Student: A tyrosine on one of the target's helices catches my eye, with several binder side chains gathered around it. The target is a hemerythrin-like metal-binding domain-containing protein from Desulfobacter: MTNIIEWDKKYSVDVPELDECQKQLMDMFNTLIEMKTSKADAKDVANLITEINEFSKIFFSKEEKLLGSKGYPDLDIHSKAHRRFIKKALGLRREIAEDVDNLAIEDIVELQNWLITHFESTDIMFIPFLRLHRYVDECENKK

The starting design is a two-helix minibinder: MSEEERKFIEEGIEILEEFLEMLEIMIERHAEDGDKEGVERARRVKNAEAPEHLKAIAEEAEQ

Modelled complex:
């Protein structure tokens, strides 16, 4: 069972800023898993979960603004999935309370797996949409 | 038509084909979920936006 997942080109959405956000969020999850496994102080683990939550909001906002500016048809459903992720991350923080042993590593891995599946099955759906809009913009600029 | 212009047009056709495939997948997923609004929304994009994009590609080919 591996707890570490490294970013790979297969997760890319062909938008460098969003790809960088994927890398950072995945690295934060890897760190969270390492801290939980090493039984780091409960305050430090809770603080990292807060940082993951706050970074996820920034990342998802950038993605949603980009898609919204181009009229992505599934934006509302996509945004709801993001809100569900954020709620789950807050739930992990609440489970810690004052004892890191209250948080099961399986719950962290489950959320990490959700994120990876989201990149591979949901985010890839908007790649053709963004490519077409860039292509059409390029056509207009040639005039 | 130059080689670069031809490649640009071919790229546009491929991109449009991928876009149409994405819309069909969205329609199928929404239909399986019983999301009638999602189906209608994706079909509206297909019927309204795709023709405009095809026009842009066709205009490039005529140049």
């Amino acid at each position: 069972m591996t707890n570490i997942i490294e970013w790979d080109k297969k997760y890319s959405v062909d938008v460098p800023e969003l790809d960088e956000c994927q890398k950072q969020l995945m690295d934060m999850f890897n760190t969270l898993i390492e801290m939980k496994t090493s039984k780091a102080d409960a305050k430090d683990v809770a603080n990292l979960i807060t940082e993951i939550n706050e970074f996820s909001k920034i990342f998802f906002s950038k993605e949603e603004k980009l898609l919204g500016s181009k009229g992505y048809p599934d934006l509302d459903i996509h945004s709801k999935a993001h809100r569900r992720f954020i709620k789950k991350a807050l739930g992990l923080r609440r489970e810690i309370a004052e004892d890191v042993d209250n948080l099961a590593i399986e719950d962290i891995v489950e959320l990490q797996n959700w994120l990876i599946t989201h990149f591979e099955s949901t985010d890839i759906m908007f790649i053709p949409f963004l490519r077409l809009h860039r292509y059409v913009d390029e056509c207009e600029n040639k005039k | 038509m130059s080689e670069e212009e031809r490649k640009f047009i071919e790229e546009g056709i491929e991109i449009l084909e991928e876009f149409l495939e994405m819309l069909e997948i969205m329609i199928e997923r929404h239909a399986e979920d019983g999301d009638k609004e999602g189906v209608e929304r994706a079909r509206r994009v297909k019927n309204a936006e795709a023709p405009e994009h095809l026009k842009a590609i066709a205009e490039e080919a005529e140049q």

Tutor: That is the target's Tyr135. Its helix also presents Met125, Pro128, Phe129 and Leu132, beside a loop carrying Tyr72, Pro73 and Asp74. The binder has 63 residues, so all higher numbers belong to the target. Every structure and binding effect here comes from computation, not measurement. Each variant is compared with the parent, the best design so far.

Student: What does p.Met26Arg + p.Glu59Asp do?

Tutor: It is predicted to destabilize the complex greatly. Met26, on the first helix, lies against the target's Tyr72, Pro73 and Asp74. Arginine pairs with Asp74 and reaches Met125 but leaves both rings, while Asp59 loses the salt bridge to Lys143. Either loss could matter.

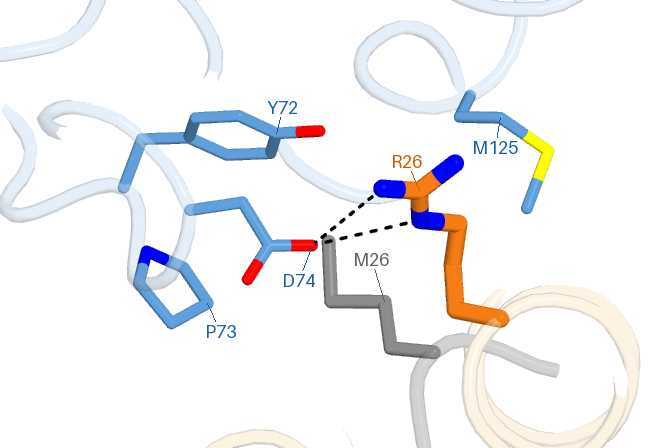
p.Met26Arg, with the old side chain gray, the new one orange and the target's Tyr72, Pro73, Asp74 and Met125 blue. Each close-up shows one of several predicted models, with close polar atoms joined by dashes; the text goes by what most predictions agree on, which may be fewer bonds.

Student: And p.Gly12Ile + p.Ile15Leu?

Tutor: Strong destabilization is predicted, with no reliable placement of the binder. In the parent, Gly12 grazes Tyr135 and Ile15 rests against Arg131, Leu132 and Tyr135. A side chain at 12 may not fit.

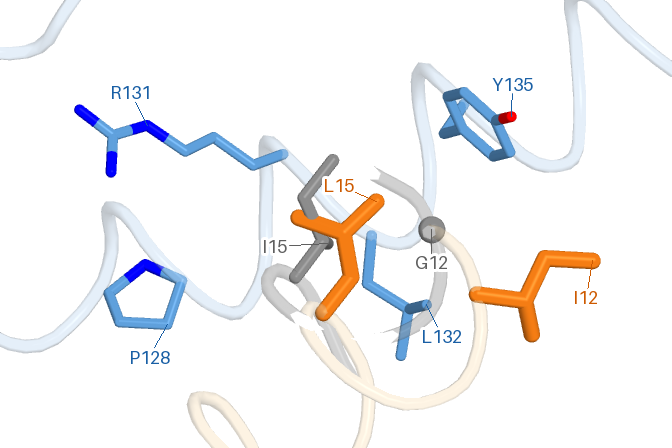
p.Gly12Ile and p.Ile15Leu with the target's Pro128, Arg131, Leu132 and Tyr135.

Student: What about p.Glu18Tyr + p.Met26Asn?

Tutor: The pair is predicted to destabilize the complex. Tyr18 still meets Pro128 but cannot keep glutamate's salt bridge to Arg131. Asn26 hydrogen-bonds to Asp74, yet gives up Tyr72 and Pro73, and the binder's Met22 loses Phe129.

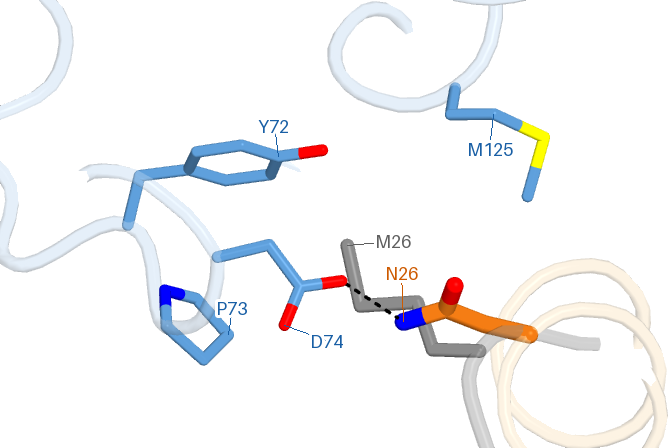
p.Met26Asn with the target's Tyr72, Pro73, Asp74 and Met125.

Student: How does p.Gly12Ile + p.Glu49Met fare?

Tutor: It is predicted to destabilize the complex severely, again leaving the pose uncertain. Glu49 has no lasting target contact to lose, so suspicion falls on the recurring isoleucine, which may crowd Tyr135.

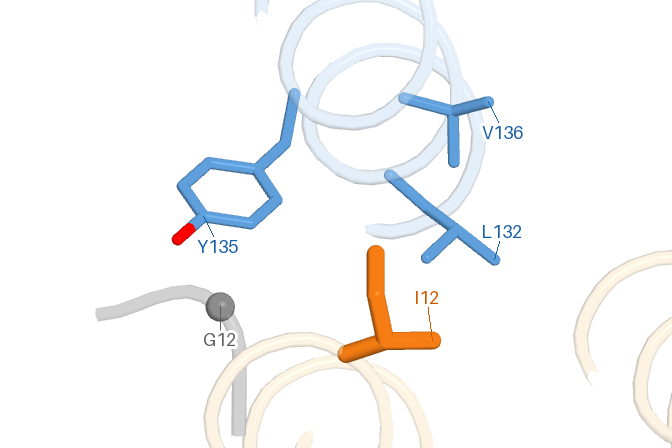
p.Gly12Ile with the target's Leu132, Tyr135 and Val136.

Student: And p.His53Ile + p.Glu59Asp?

Tutor: This variant is predicted to stabilize the complex and becomes the parent. On the second helix, Ile53 keeps histidine's contacts with Leu132 and Val136 and adds Tyr135, plausibly because a nonpolar side chain suits that hydrophobic patch. Asp59 holds on to Lys143 this time. The binder's Val45 gains Phe129 and its Glu49 gains Leu132 and His133, though Leu16 and Arg29 lose contacts. Neither substitution can take sole credit.

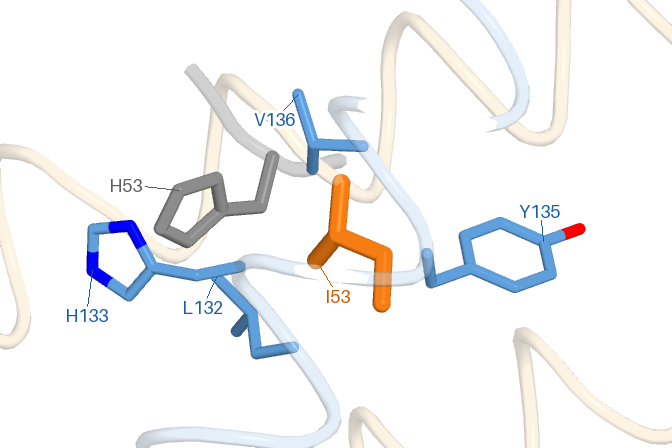
p.His53Ile with the target's Leu132, His133, Tyr135 and Val136.

Student: What happens with p.Glu11Asp + p.Met22Phe?

Tutor: The prediction is a large destabilization. Position 11 only brushes Tyr135 either way. Met22 spans Met125, Pro128 and Phe129, whereas phenylalanine misses Phe129, and the binder's Glu18 slips off Pro128. A rigid ring may fit here less well than a flexible chain.

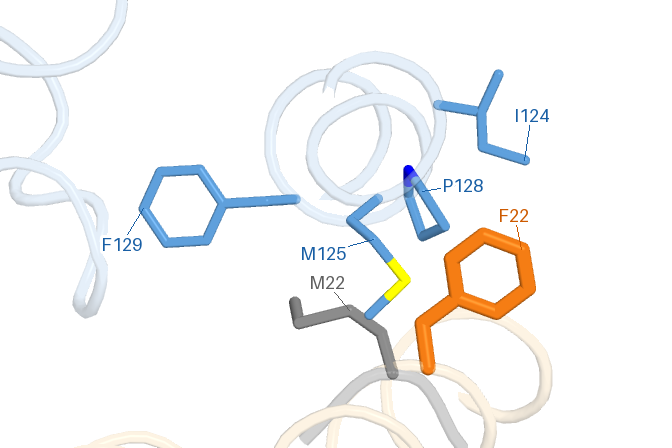
p.Met22Phe with the target's Ile124, Met125, Pro128 and Phe129.

Student: And p.Ile9Leu + p.Asp59Thr?

Tutor: Together they are predicted to destabilize the complex. Position 9 stays at the fringe of Tyr135, but uncharged Thr59 loses the salt bridge to Lys143, a possible cause. The binder's Val45 also leaves Phe129, and its Ile53 leaves Tyr135.

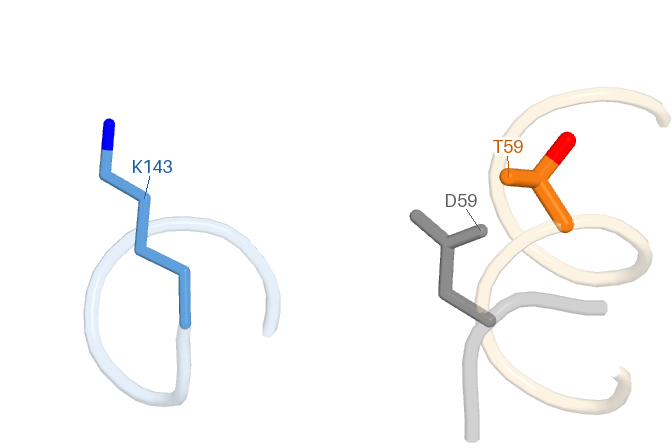
p.Asp59Thr with the target's Lys143.

Student: What of p.Val45Leu + p.Ile57Val?

Tutor: They are predicted to destabilize the complex greatly. Leu45 still touches Pro73 and Phe129, and Val57 still touches Tyr135, so their own contacts don't explain it. Nearby, the binder's Glu49 loses its hydrogen bond to His133, and Ile53 and Ala56 lose Tyr135, suggesting that the second helix sits differently.

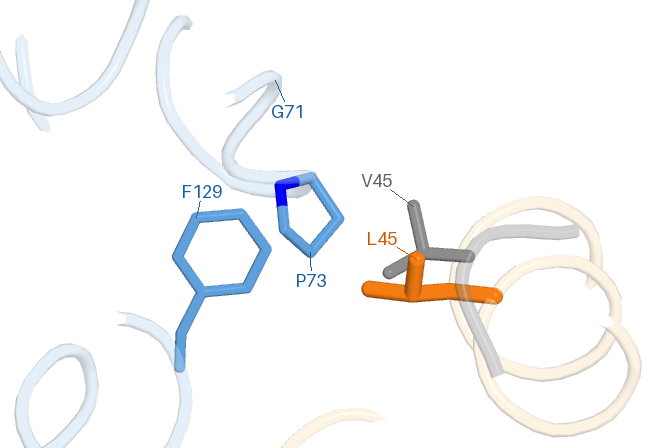
p.Val45Leu with the target's Gly71, Pro73 and Phe129.

Student: How about p.Ala48Arg + p.Glu49Asp?

Tutor: These substitutions are predicted to stabilize the complex, and both pass into the new parent. Ala48 makes no regular contact, while the longer arginine hydrogen-bonds to the backbone of Lys70. Asp49 keeps Leu132 and the hydrogen bond to His133 with a shorter, less flexible side chain. Either could contribute.

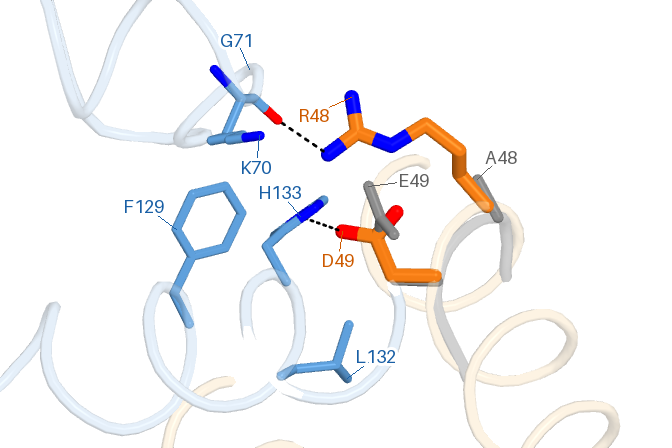
p.Ala48Arg and p.Glu49Asp with the target's Lys70, Gly71, Phe129, Leu132 and His133.

Student: And p.Phe8Lys + p.Met26Ile?

Tutor: Predicted stability is about unchanged, so the parent stays. Lys8 keeps the contact and backbone hydrogen bond with Tyr135, trading Cys139 and Lys142 for a salt bridge to Glu138. Ile26 only skims the loop that methionine covers. A gain may offset a loss, or both substitutions may be tolerated.

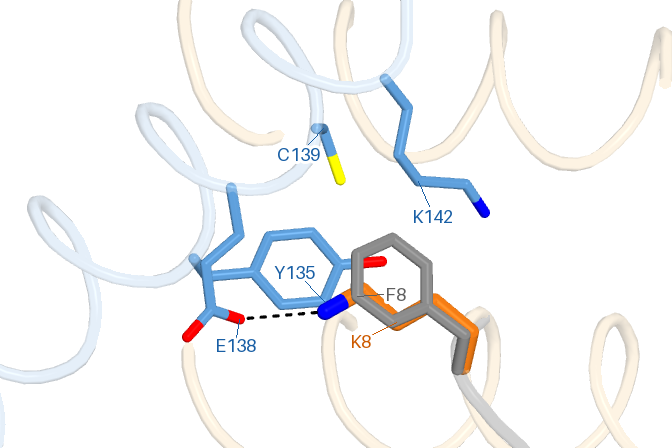
p.Phe8Lys with the target's Tyr135, Glu138, Cys139 and Lys142.

Student: What does p.Glu18Leu + p.Arg48Phe do?

Tutor: It is predicted to destabilize the complex sharply. Leu18 keeps Pro128 without the Arg131 salt bridge, and Phe48 cannot hydrogen-bond to Lys70. The binder's Asp49 also loses Leu132 and His133, and Val45 loses Phe129, so the disturbance spreads beyond the substituted positions.

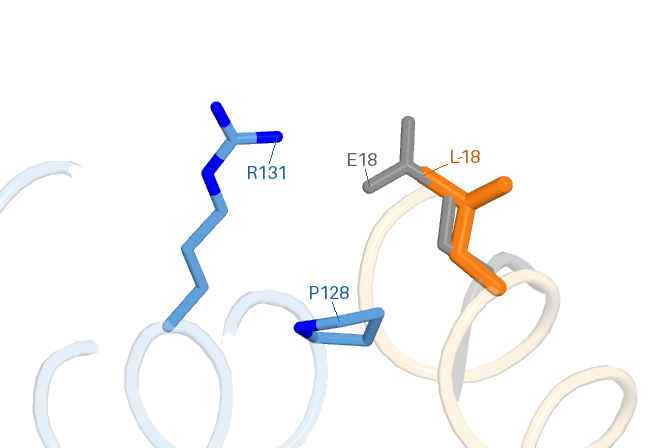
p.Glu18Leu with the target's Pro128 and Arg131.

Student: And p.Leu23Ile + p.Arg48Ile?

Tutor: The predicted effect is roughly neutral, and the parent is retained. Position 23 remains marginal to Pro73. Ile48 drops the Lys70 hydrogen bond, while the binder's Glu52 gains Val136 and Glu60 gains Cys139. That bond therefore looks dispensable, or at least replaceable.

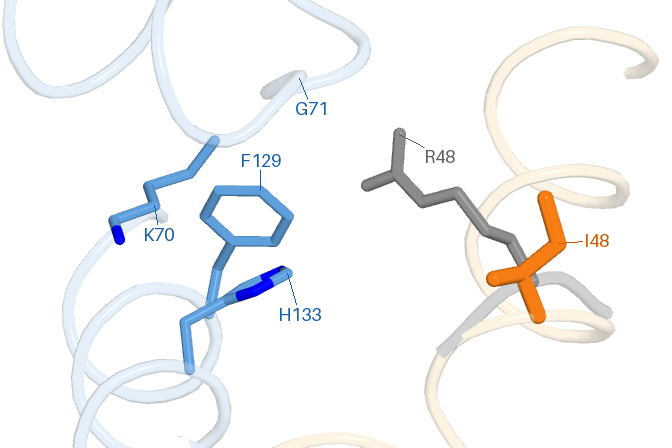
p.Arg48Ile with the target's Lys70, Gly71, Phe129 and His133.

Student: What about p.Glu18Asp + p.Glu60Leu?

Tutor: It is predicted neither to stabilize nor to destabilize the complex appreciably, so nothing carries forward. The shorter Asp18 keeps Pro128 but no longer pairs with Arg131. Leu60 exchanges a salt bridge to Lys142 for nonpolar contact with Cys139. Losing Arg131 alone thus seems insufficient to explain the tyrosine and leucine variants at 18.

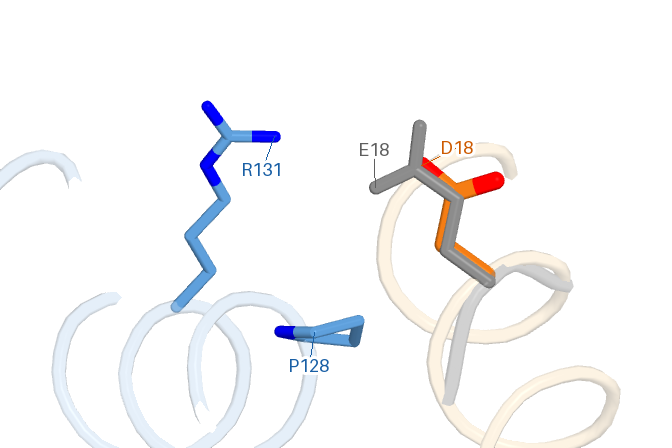
p.Glu18Asp with the target's Pro128 and Arg131.

Student: And p.Gly12Val + p.Arg41Val?

Tutor: A large destabilization is predicted, with no dependable pose. Position 12 again gains bulk beside Tyr135. Valine at 41 also cannot supply arginine's salt bridge to Asp74 or its hydrogen bond to the Pro73 backbone, so there are two plausible causes.

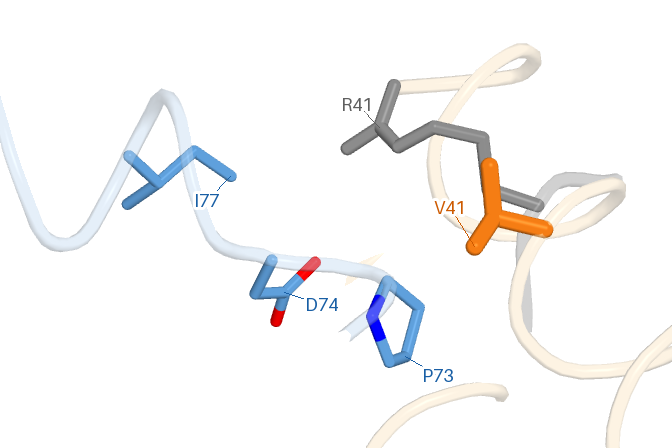
p.Arg41Val, with the variant laid onto the parent's pose, and the target's Pro73, Asp74 and Ile77.

Student: How does p.Met26Arg + p.Glu60Val fare?

Tutor: This combination is predicted to destabilize the complex. Arg26 hydrogen-bonds to Tyr72, pairs with Asp74 and touches Met125, but leaves Pro73. Val60 loses Lys142 and hardly reaches Cys139. Perhaps polar bonds at 26 are a poor exchange for a nonpolar side chain beside this loop.

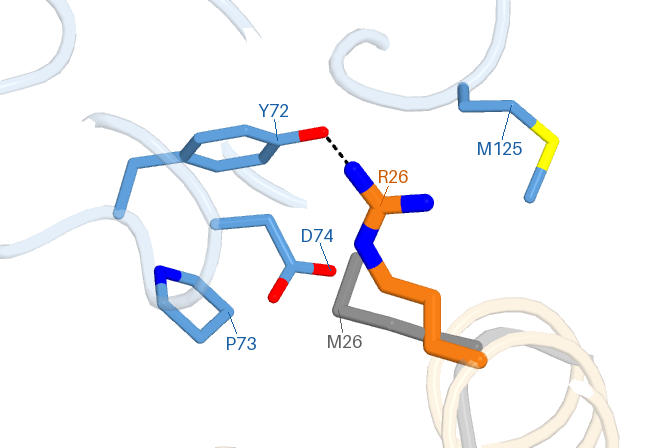
p.Met26Arg with the target's Tyr72, Pro73, Asp74 and Met125.

Student: And p.Phe8Gln + p.Glu11Pro?

Tutor: The pair is predicted to destabilize the complex heavily. Gln8 keeps none of phenylalanine's contacts with Tyr135, Cys139 and Lys142, and Pro11 loses glutamate's light touch on Tyr135. Proline lacks the backbone NH that a helix needs and may distort this stretch.

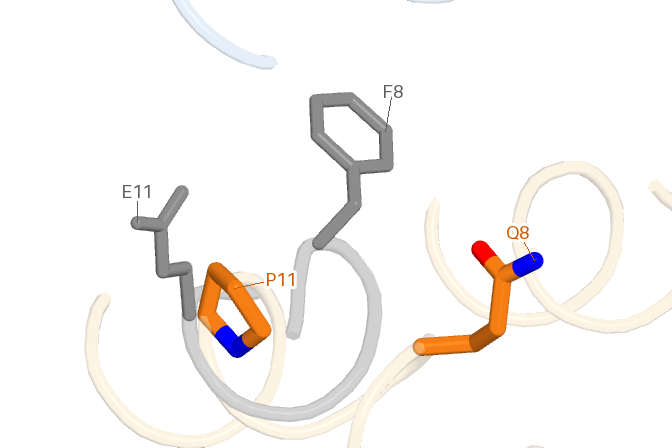
p.Phe8Gln and p.Glu11Pro, with the old binder laid onto the new pose and no target residue near enough to draw.

Student: Which design is best overall?

Tutor: The one carrying p.Ala48Arg + p.Glu49Asp + p.His53Ile + p.Glu59Asp. It is predicted to form a far more stable complex than the start, with a confidently modelled interface: MSEEERKFIEEGIEILEEFLEMLEIMIERHAEDGDKEGVERARRVKNRDAPEILKAIADEAEQ

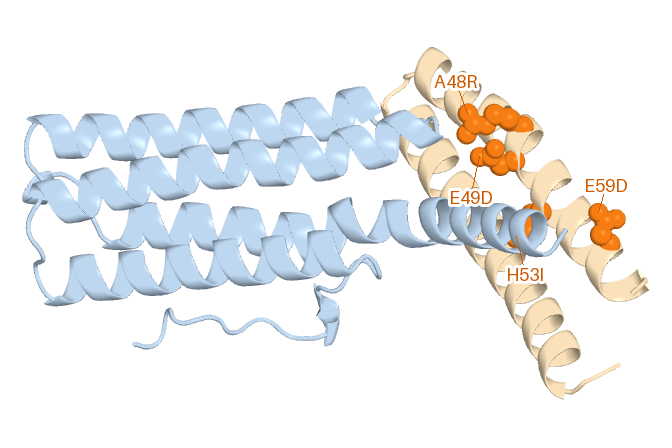
The whole final complex, with the target pale blue, the binder pale orange and side chains that differ from the start as orange spheres.

Student: So what does this target want from a binder?

Tutor: The predictions favor nonpolar cover along the target's helix from Met125 to Val136, supplied by the binder's Ile15, Phe19, Met22, Val45, Ile53 and Ile57. Beside Tyr135, they favor glycine at 12 and a side chain at 8 that keeps contact, whether phenylalanine or lysine. At the loop, they favor methionine or isoleucine at 26, with His30 and Arg41 engaging Asp74. Acidic residues suit 49, facing His133, and 59, facing Lys143, while 18, 48 and 60 accept some alternatives.

They disfavor variants with bulk at 12, proline at 11, a ring at 22, arginine or asparagine at 26, or resized side chains at 45 and 57. Since substitutions always come in pairs here, each individual preference remains an inference.